The target is a phosphatidylethanolamine-binding protein from a fungus of the class Microbotryomycetes, possibly just one domain of it. The site combines a helix near the N-terminus, an adjacent strand and several loops.

Target sequence: MNGPLKTVHSALEKAELLGTPYFPSSFRPQVLLQVSFSSTGVSAQLGNELTPAETKETPVISFVTEDTDLTYAVLSFDPDAPSREDQKFGPWRHLIQGGLKVKPESTEVTVIEEPLTPWAPPSPGQGTGPHRYCFALYKQTQTILPMAEQSHIQGNERPERRTFKVADFAQQNGLELIGFNYFLCENP

Starting minibinder, 63 residues: MKFKIEIKKYRNKKGEIVYKLLLDGVPFAVFISDKNIKKKIKKEIKSILEMFVEDPEPYKDYL

A model of the two together, with the target as the first chain:
């Protein structure tokens, strides 16, 4: 792995995410995933702290690929629901967005599909400490299946976002993991 | 370890000038040149440095 991809991999280890069902120990990042919140100008920086107020808008996803004819998907989830110490509702499903397409010779990513799960902003419980808001970037080998055909998701109401089967969803939908970023968010 | 930032400039099939930014050979931005190209490049370099160049850790007294 080149230096910055090794840094992403080390951030997975430091966050205690590597070797979990979400990020297999064999995973090696292939791209630098950027996750930004345009109205507030903040971004995920491999474990920096962001506030609920800074992260209300759907994040803008960007990355560089040579395969601009392909589509990509981002999944975002919080394993720490209700807290890092008590993860009974984790991973909590914050975003499922397929149809990410990188314009040729550009950093601009267009979204050509509606999200299967629209962005739910971080709303960690008061006094539960920092939560890890993970972003996993995947290459698509197929279109994400419609909700009625999903085996691991029933809908997008808040209780239905609990205990998200990240790896099973990725397998059912032909998603190949290639990138990672995250931030911490807390409601003191 | 060394961090190497490269700015590769090339002309695409339409004759447009393209800038590709890489950190240790890993691309992190690509732009078709326009009137804002210097500002765009500066912004992306700043962002990548903030992500990968660590702040000094708090020094520790070992007395």
């Amino acid at each position: 792995m080149n230096g910055p991809l090794k840094t992403v991999h080390s951030a997975l280890e430091k966050a205690e995410l590597l070797g979990t069902p979400y990020f297999p120990s064999s995973f090696r990042p292939q791209v630098l995933l950027q996750v930004s919140f345009s109205s507030t100008g903040v971004s995920a920086q491999l474990g920096n702290e962001l506030t609920p107020a800074e992260t209300k808008e759907t994040p803008v996803i960007s990355f560089v690929t040579e395969d601009t004819d392909l589509t990509y998907a981002v999944l975002s989830f919080d394993p720490d629901a209700p807290s890092r110490e008590d993860q009974k509702f984790g991973p909590w499903r914050h975003l499922i967005q397929g149809g990410l397409k990188v314009k040729p010779e550009s950093t601009e990513v267009t979204v050509i599909e509606e999200p299967l799960t629209p962005w739910a902003p971080p709303s960690p419980g008061q006094g539960t400490g920092p939560h890890r808001y993970c972003f996993a970037l995947y290459k698509q080998t197929q279109t994400i299946l419609p909700m009625a055909e999903q085996s691991h998701i029933q809908g997008n109401e808040r209780p239905e976002r609990r205990t998200f089967k990240v790896a099973d969803f990725a397998q059912q939908n032909g998603l190949e993991l290639i990138g990672f970023n995250y931030f911490l968010c807390e409601n003191p | 370890m060394k961090f190497k930032i490269e700015i590769k400039k090339y002309r695409n099939k339409k004759g447009e000038i393209v800038y590709k930014l890489l950190l240790d050979g890993v691309p992190f931005a690509v732009f078709i040149s326009d009137k804002n190209i210097k500002k765009k490049i500066k912004k992306e370099i700043k962002s990548i440095l903030e992500m990968f160049v660590e702040d000094p850790e708090p020094y520790k007294d070992y007395l």

At the outset, the binder's third strand makes backbone hydrogen bonds to target Q34 and T107, while its helix rests against target P4, L32 and L46. All structures and binding outcomes here are computed, and none is measured. Each trial makes one or two swaps in the parent, the best design so far.

## Trial 1: F52L

With F52L in place, the binder is predicted to outbind the parent. On the binder's helix, F52 lies against target P4, T7, V8, L32 and L46, and leucine keeps only P4, T7 and L32. A smaller hydrophobic side chain may fit this largely nonpolar patch more comfortably, despite touching less of it. F52L is carried forward.

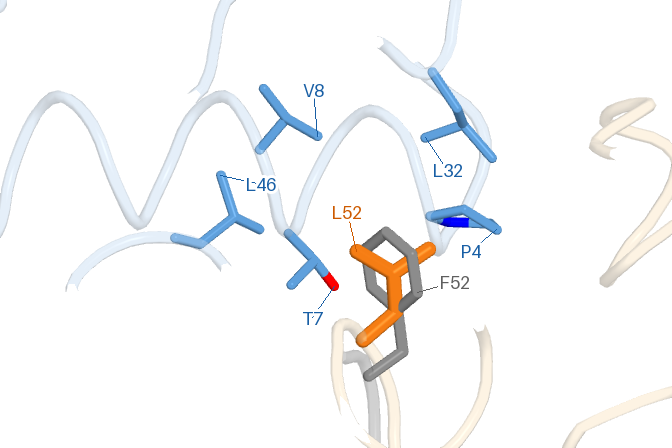
F52L beside target P4, T7, V8, L32 and L46, with the old side chain gray, the new one orange and target residues blue. In every panel, a dashed line is a polar contact in that particular model; the description keeps to bonds found in a majority of the models.

## Trial 2: F28Q and L52Q

In the model, F28Q and L52Q render the binder far less sticky toward the target. Binder position 28, on the third strand, retains its backbone hydrogen bond to target Q34. At position 52, glutamine gives up leucine's packing and only grazes target T7. A polar amide probably suits this patch poorly, though either swap could be responsible. The parent stays.

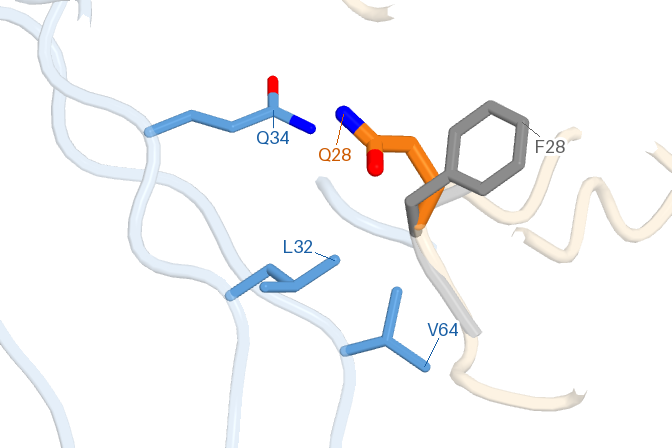
F28Q with target L32, Q34 and V64.

## Trial 3: F28Y

The F28Y variant suffers a large loss of predicted affinity. Tyrosine keeps the backbone bond and adds packing against target L32 and Q34, but binder L52 loses target P4 and T7, and target Q45 trades binder M51 for E50. Accommodating the extra hydroxyl may unsettle the binder's helix. The swap is dropped.

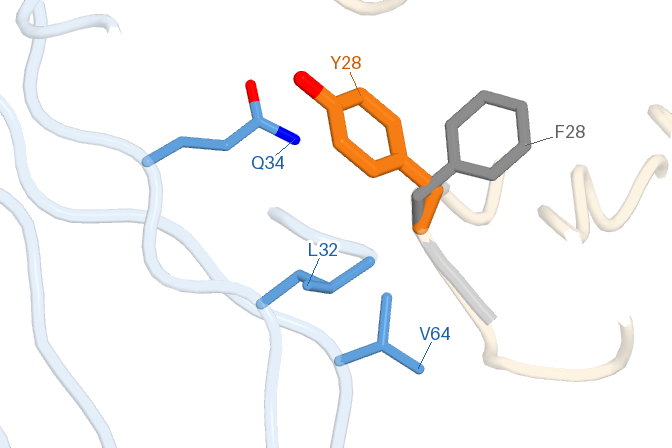
F28Y with target L32, Q34 and V64.

## Trial 4: M51L

With M51L in place, the binder is expected to underperform the parent. Both side chains reach from the binder's helix to target Q45 and L46, but the pose shifts, and binder E44 gains a hydrogen bond to target Q34. Branched leucine perhaps cannot settle where flexible methionine does. M51 remains.

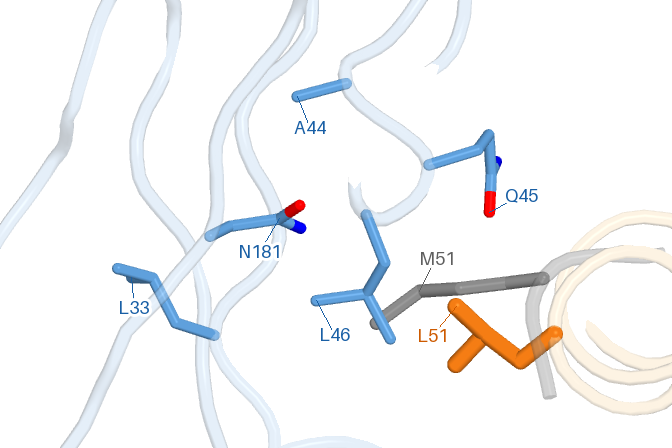
M51L among target L33, A44, Q45, L46 and N181.

## Trial 5: F31L and E50K

Together, F31L and E50K make the modelled binder stickier. On the third strand, binder F31 only brushes target E105, and leucine has no lasting contact. On the helix, position 50 grazes target Q45 before and after its charge reversal. These contacts do not explain the gain, and neither swap can be credited alone. Both are carried forward.

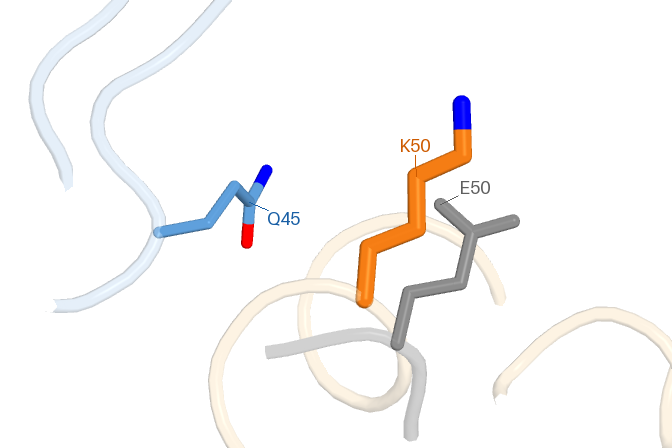
E50K beside target Q45.

## Trial 6: M51Q

The M51Q variant loses predicted affinity. Methionine in this parent rests on target L46; glutamine keeps that contact and adds packing and a backbone hydrogen bond with target Q45. Since leucine also falls short here, the position seems to favor a side chain that is both nonpolar and unbranched. The parent stays.

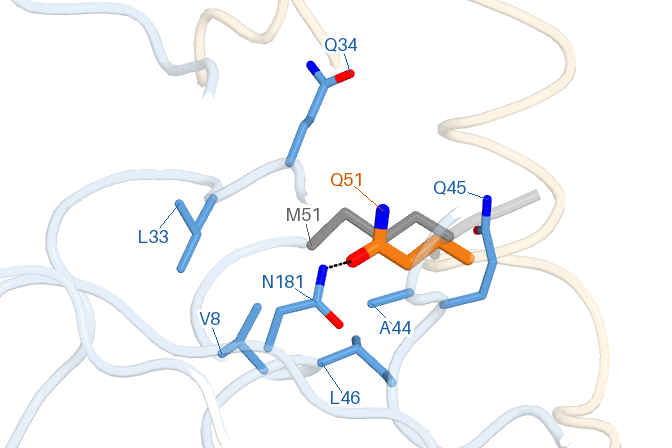
M51Q among target L33, Q34, Q45, L46 and their neighbors.

## Trial 7: K50N

With K50N in place, the binder is computed to bind more weakly than the parent. Lysine and asparagine both merely skim target Q45, so direct contacts offer no explanation. Lysine's charge or its greater tendency to form a helix may matter. K50 is retained.

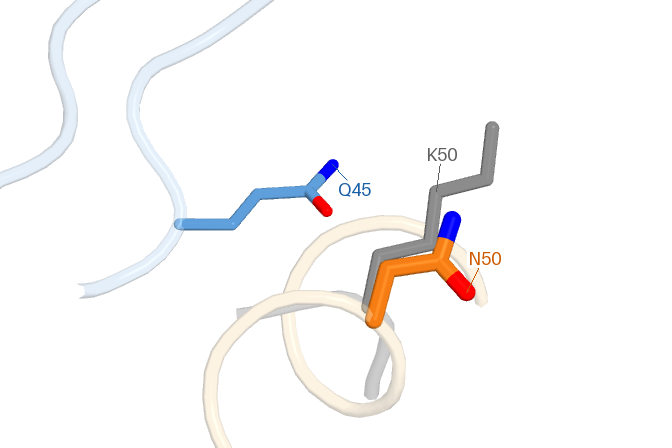
K50N beside target Q45.

## Trial 8: V18N and P27S

In the prediction, V18N and P27S leave the binder less sticky. On the second strand, N18 replaces valine's faint touch on target E105 with a hydrogen bond to that residue's backbone. On the third, serine meets target V64 as proline does. The new bond may not repay the cost of stripping water from polar groups, but the two effects cannot be separated. Neither swap is kept.

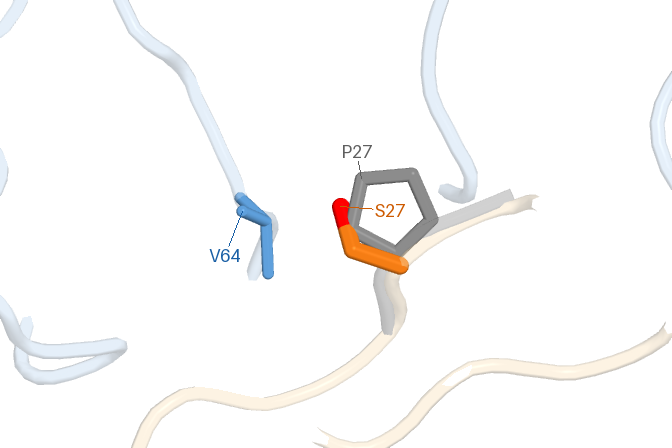
P27S beside target V64.

## Trial 9: N12V and K20T

The variant with N12V and K20T loses a great deal of predicted affinity. In the parent, N12 on the first strand lies against target E105, and K20 on the second forms a salt bridge with target E66. The variant cannot be placed reliably on the target, so its contacts are unknown. Short, neutral threonine cannot make that salt bridge, a plausible cause, although N12V may contribute. The parent stays.

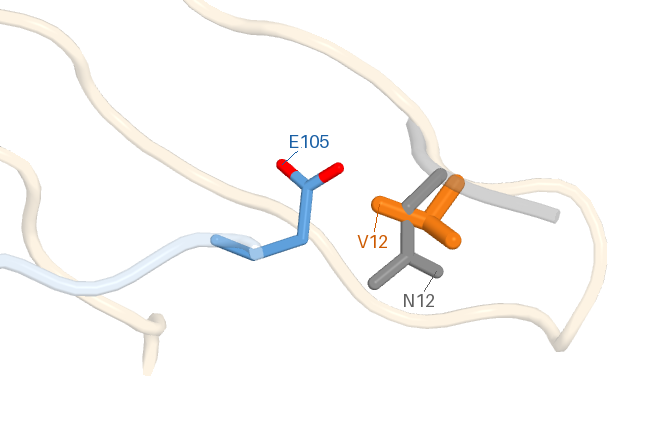
N12V near target E105, with the variant laid onto the parent's pose.

## Trial 10: L21I and V30I

With L21I and V30I in place, the binder is predicted to fall far behind the parent. Position 21, on the second strand, has no stable target contact in either form. On the third strand, I30 keeps valine's packing against target V64, E105 and S106 and its backbone bonds to T107.

Yet the pose shifts: binder F28 gains packing on target Q34, while binder I48, M51 and L52 lose target L32, L46 and P4, respectively. Extra bulk at position 30 or altered internal packing at 21 could be displacing the helix. Both swaps are dropped.

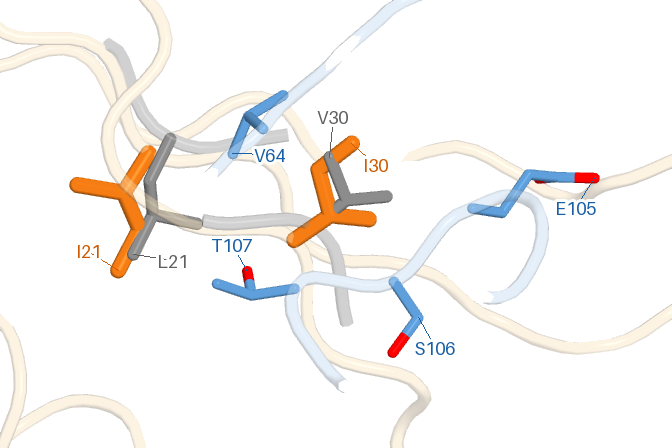
V30I and L21I with target V64, E105, S106 and T107.

## Trial 11: Y62L

Y62L renders the modelled binder stickier toward the target. Neither side chain at this loop position near the binder's C-terminus holds a target contact. Elsewhere, binder F3 now meets target G3 and P4, and binder I48 meets target Q34. The benefit is therefore probably indirect, perhaps through repacking within the binder. Y62L is carried forward.

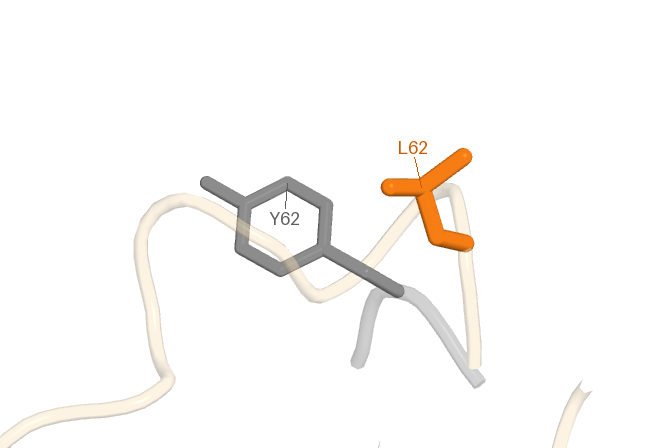
Y62L, with the old binder laid onto the new pose and no target residue close enough to draw.

## Trial 12: F3R

The F3R variant roughly keeps its predicted affinity. In this binder loop, phenylalanine lies against target G3 and P4; arginine retains P4 and hydrogen-bonds to target T7 and the G3 backbone. Binder V18 and M51 gain packing, but binder D24 loses its bond to target N2, and binder L52 loses target L32. Gains and losses seem to cancel, and the parent stays.

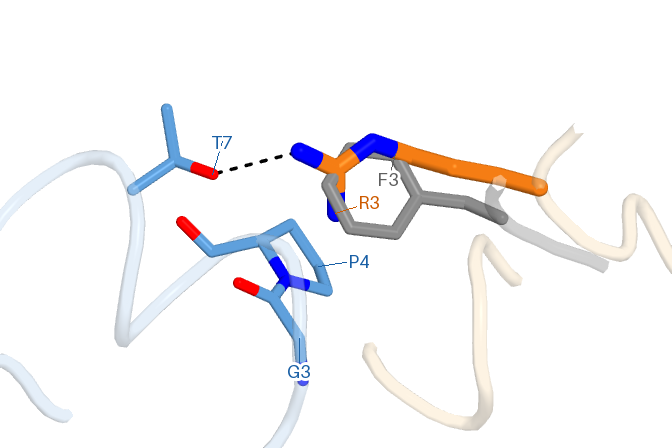
F3R with target G3, P4 and T7.

## Trial 13: D24T and L52V

With D24T and L52V in place, the binder is expected to underperform the parent by a wide margin. At loop position 24, threonine still touches target P4 but lacks the backbone hydrogen bond to target N2. At 52, leucine's packing on target T7 and L32 dwindles to a glancing touch on T7. Binder F3 and I48 also lose contacts, while V18 and K50 gain some. Valine may be too short, though its effect is not isolated. Neither swap is kept.

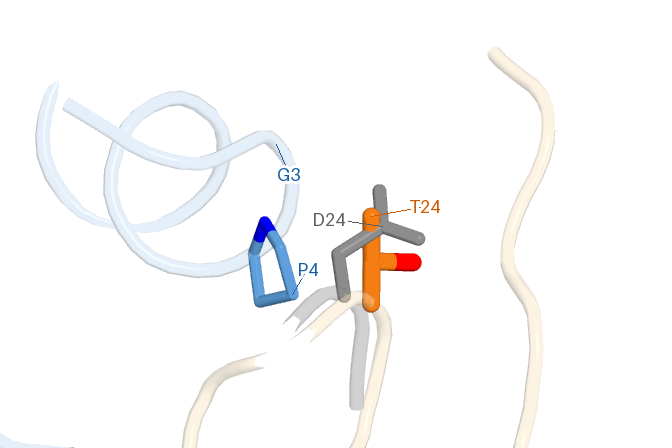
D24T with target G3 and P4.

## Trial 14: Y10R

In the model, Y10R leaves the binder about as sticky as before. On the first strand, tyrosine packs against target E105 and hydrogen-bonds to it. Arginine forms a salt bridge instead, and binder N12 and V18 add contacts to the same glutamate. The charge pair may simply be worth about as much as what it replaces. The parent stays.

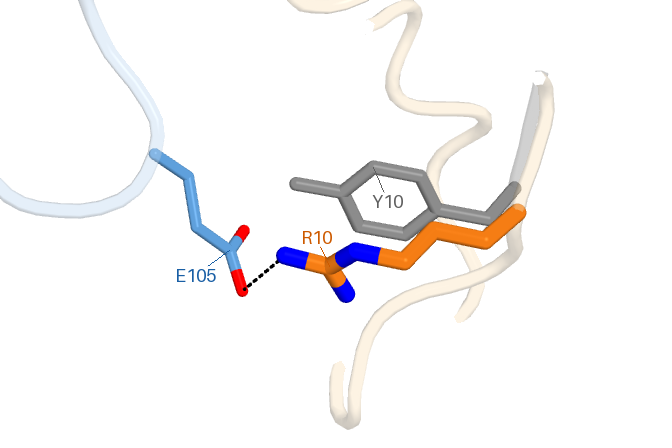
Y10R beside target E105.

## Trial 15: V53G and P56L

The variant with V53G and P56L gains predicted affinity. Both positions lie in the loop after the binder's helix, without persistent target contact before or after. Nearby, binder M51 picks up target L33, while binder L52 releases target L32. Adding glycine and removing proline may loosen the loop and let the helix reseat, but the contacts leave the cause open. Both swaps are kept.

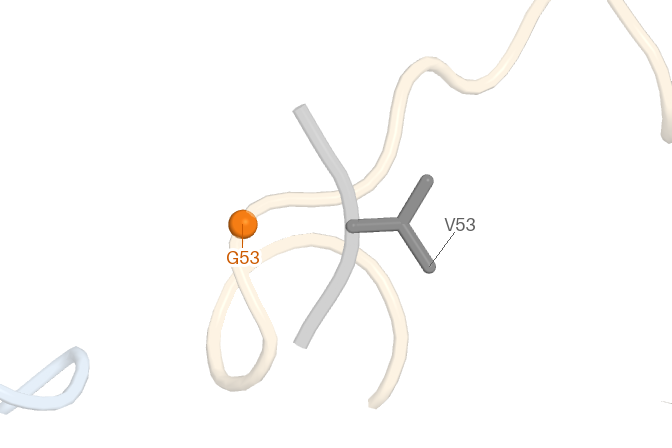
V53G, with no target residue close enough to draw.

## The design and its target

The overall best design carries F31L, E50K, F52L, V53G, P56L and Y62L. It is predicted to bind far better than the starting design, with a confidently modelled interface.

Final sequence: MKFKIEIKKYRNKKGEIVYKLLLDGVPFAVLISDKNIKKKIKKEIKSILKMLGEDLEPYKDLL

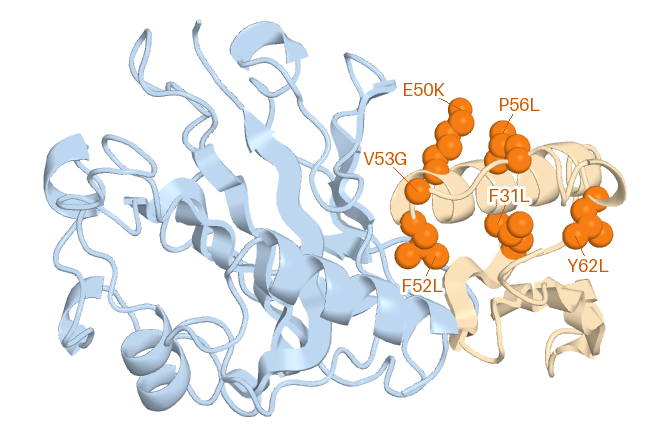
The whole final complex, with the target pale blue, the binder pale orange and side chains that differ from the start as orange spheres.

The predictions favor a largely hydrophobic binding face with a few polar anchors. Binder F3, L23, D24 and V26 gather around target P4, while binder P27 and V30 cover target V64. Binder D24, F28 and V30 make backbone hydrogen bonds to target N2, Q34 and T107, respectively, and binder K20 pairs with target E66.

On the binder's helix, I48 covers target L32 and Q34. The models prefer flexible, nonpolar methionine at 51 against target L33, Q34 and L46, medium-sized leucine at 52 against target P4 and T7, and lysine over asparagine at 50. Binder positions 3 and 10 tolerate arginine without benefit, whereas the C-terminal loop rewards changes outside the interface.

The predictions argue against tyrosine at binder position 28 and leucine or glutamine at 51. On the weaker evidence of paired swaps, they also discourage a short or polar residue at 52, polar residues at 18 and 27, extra bulk at 30 and removal of the lysine at 20. Above all, they favor keeping the binder's helix and strand well seated over simply adding contacts.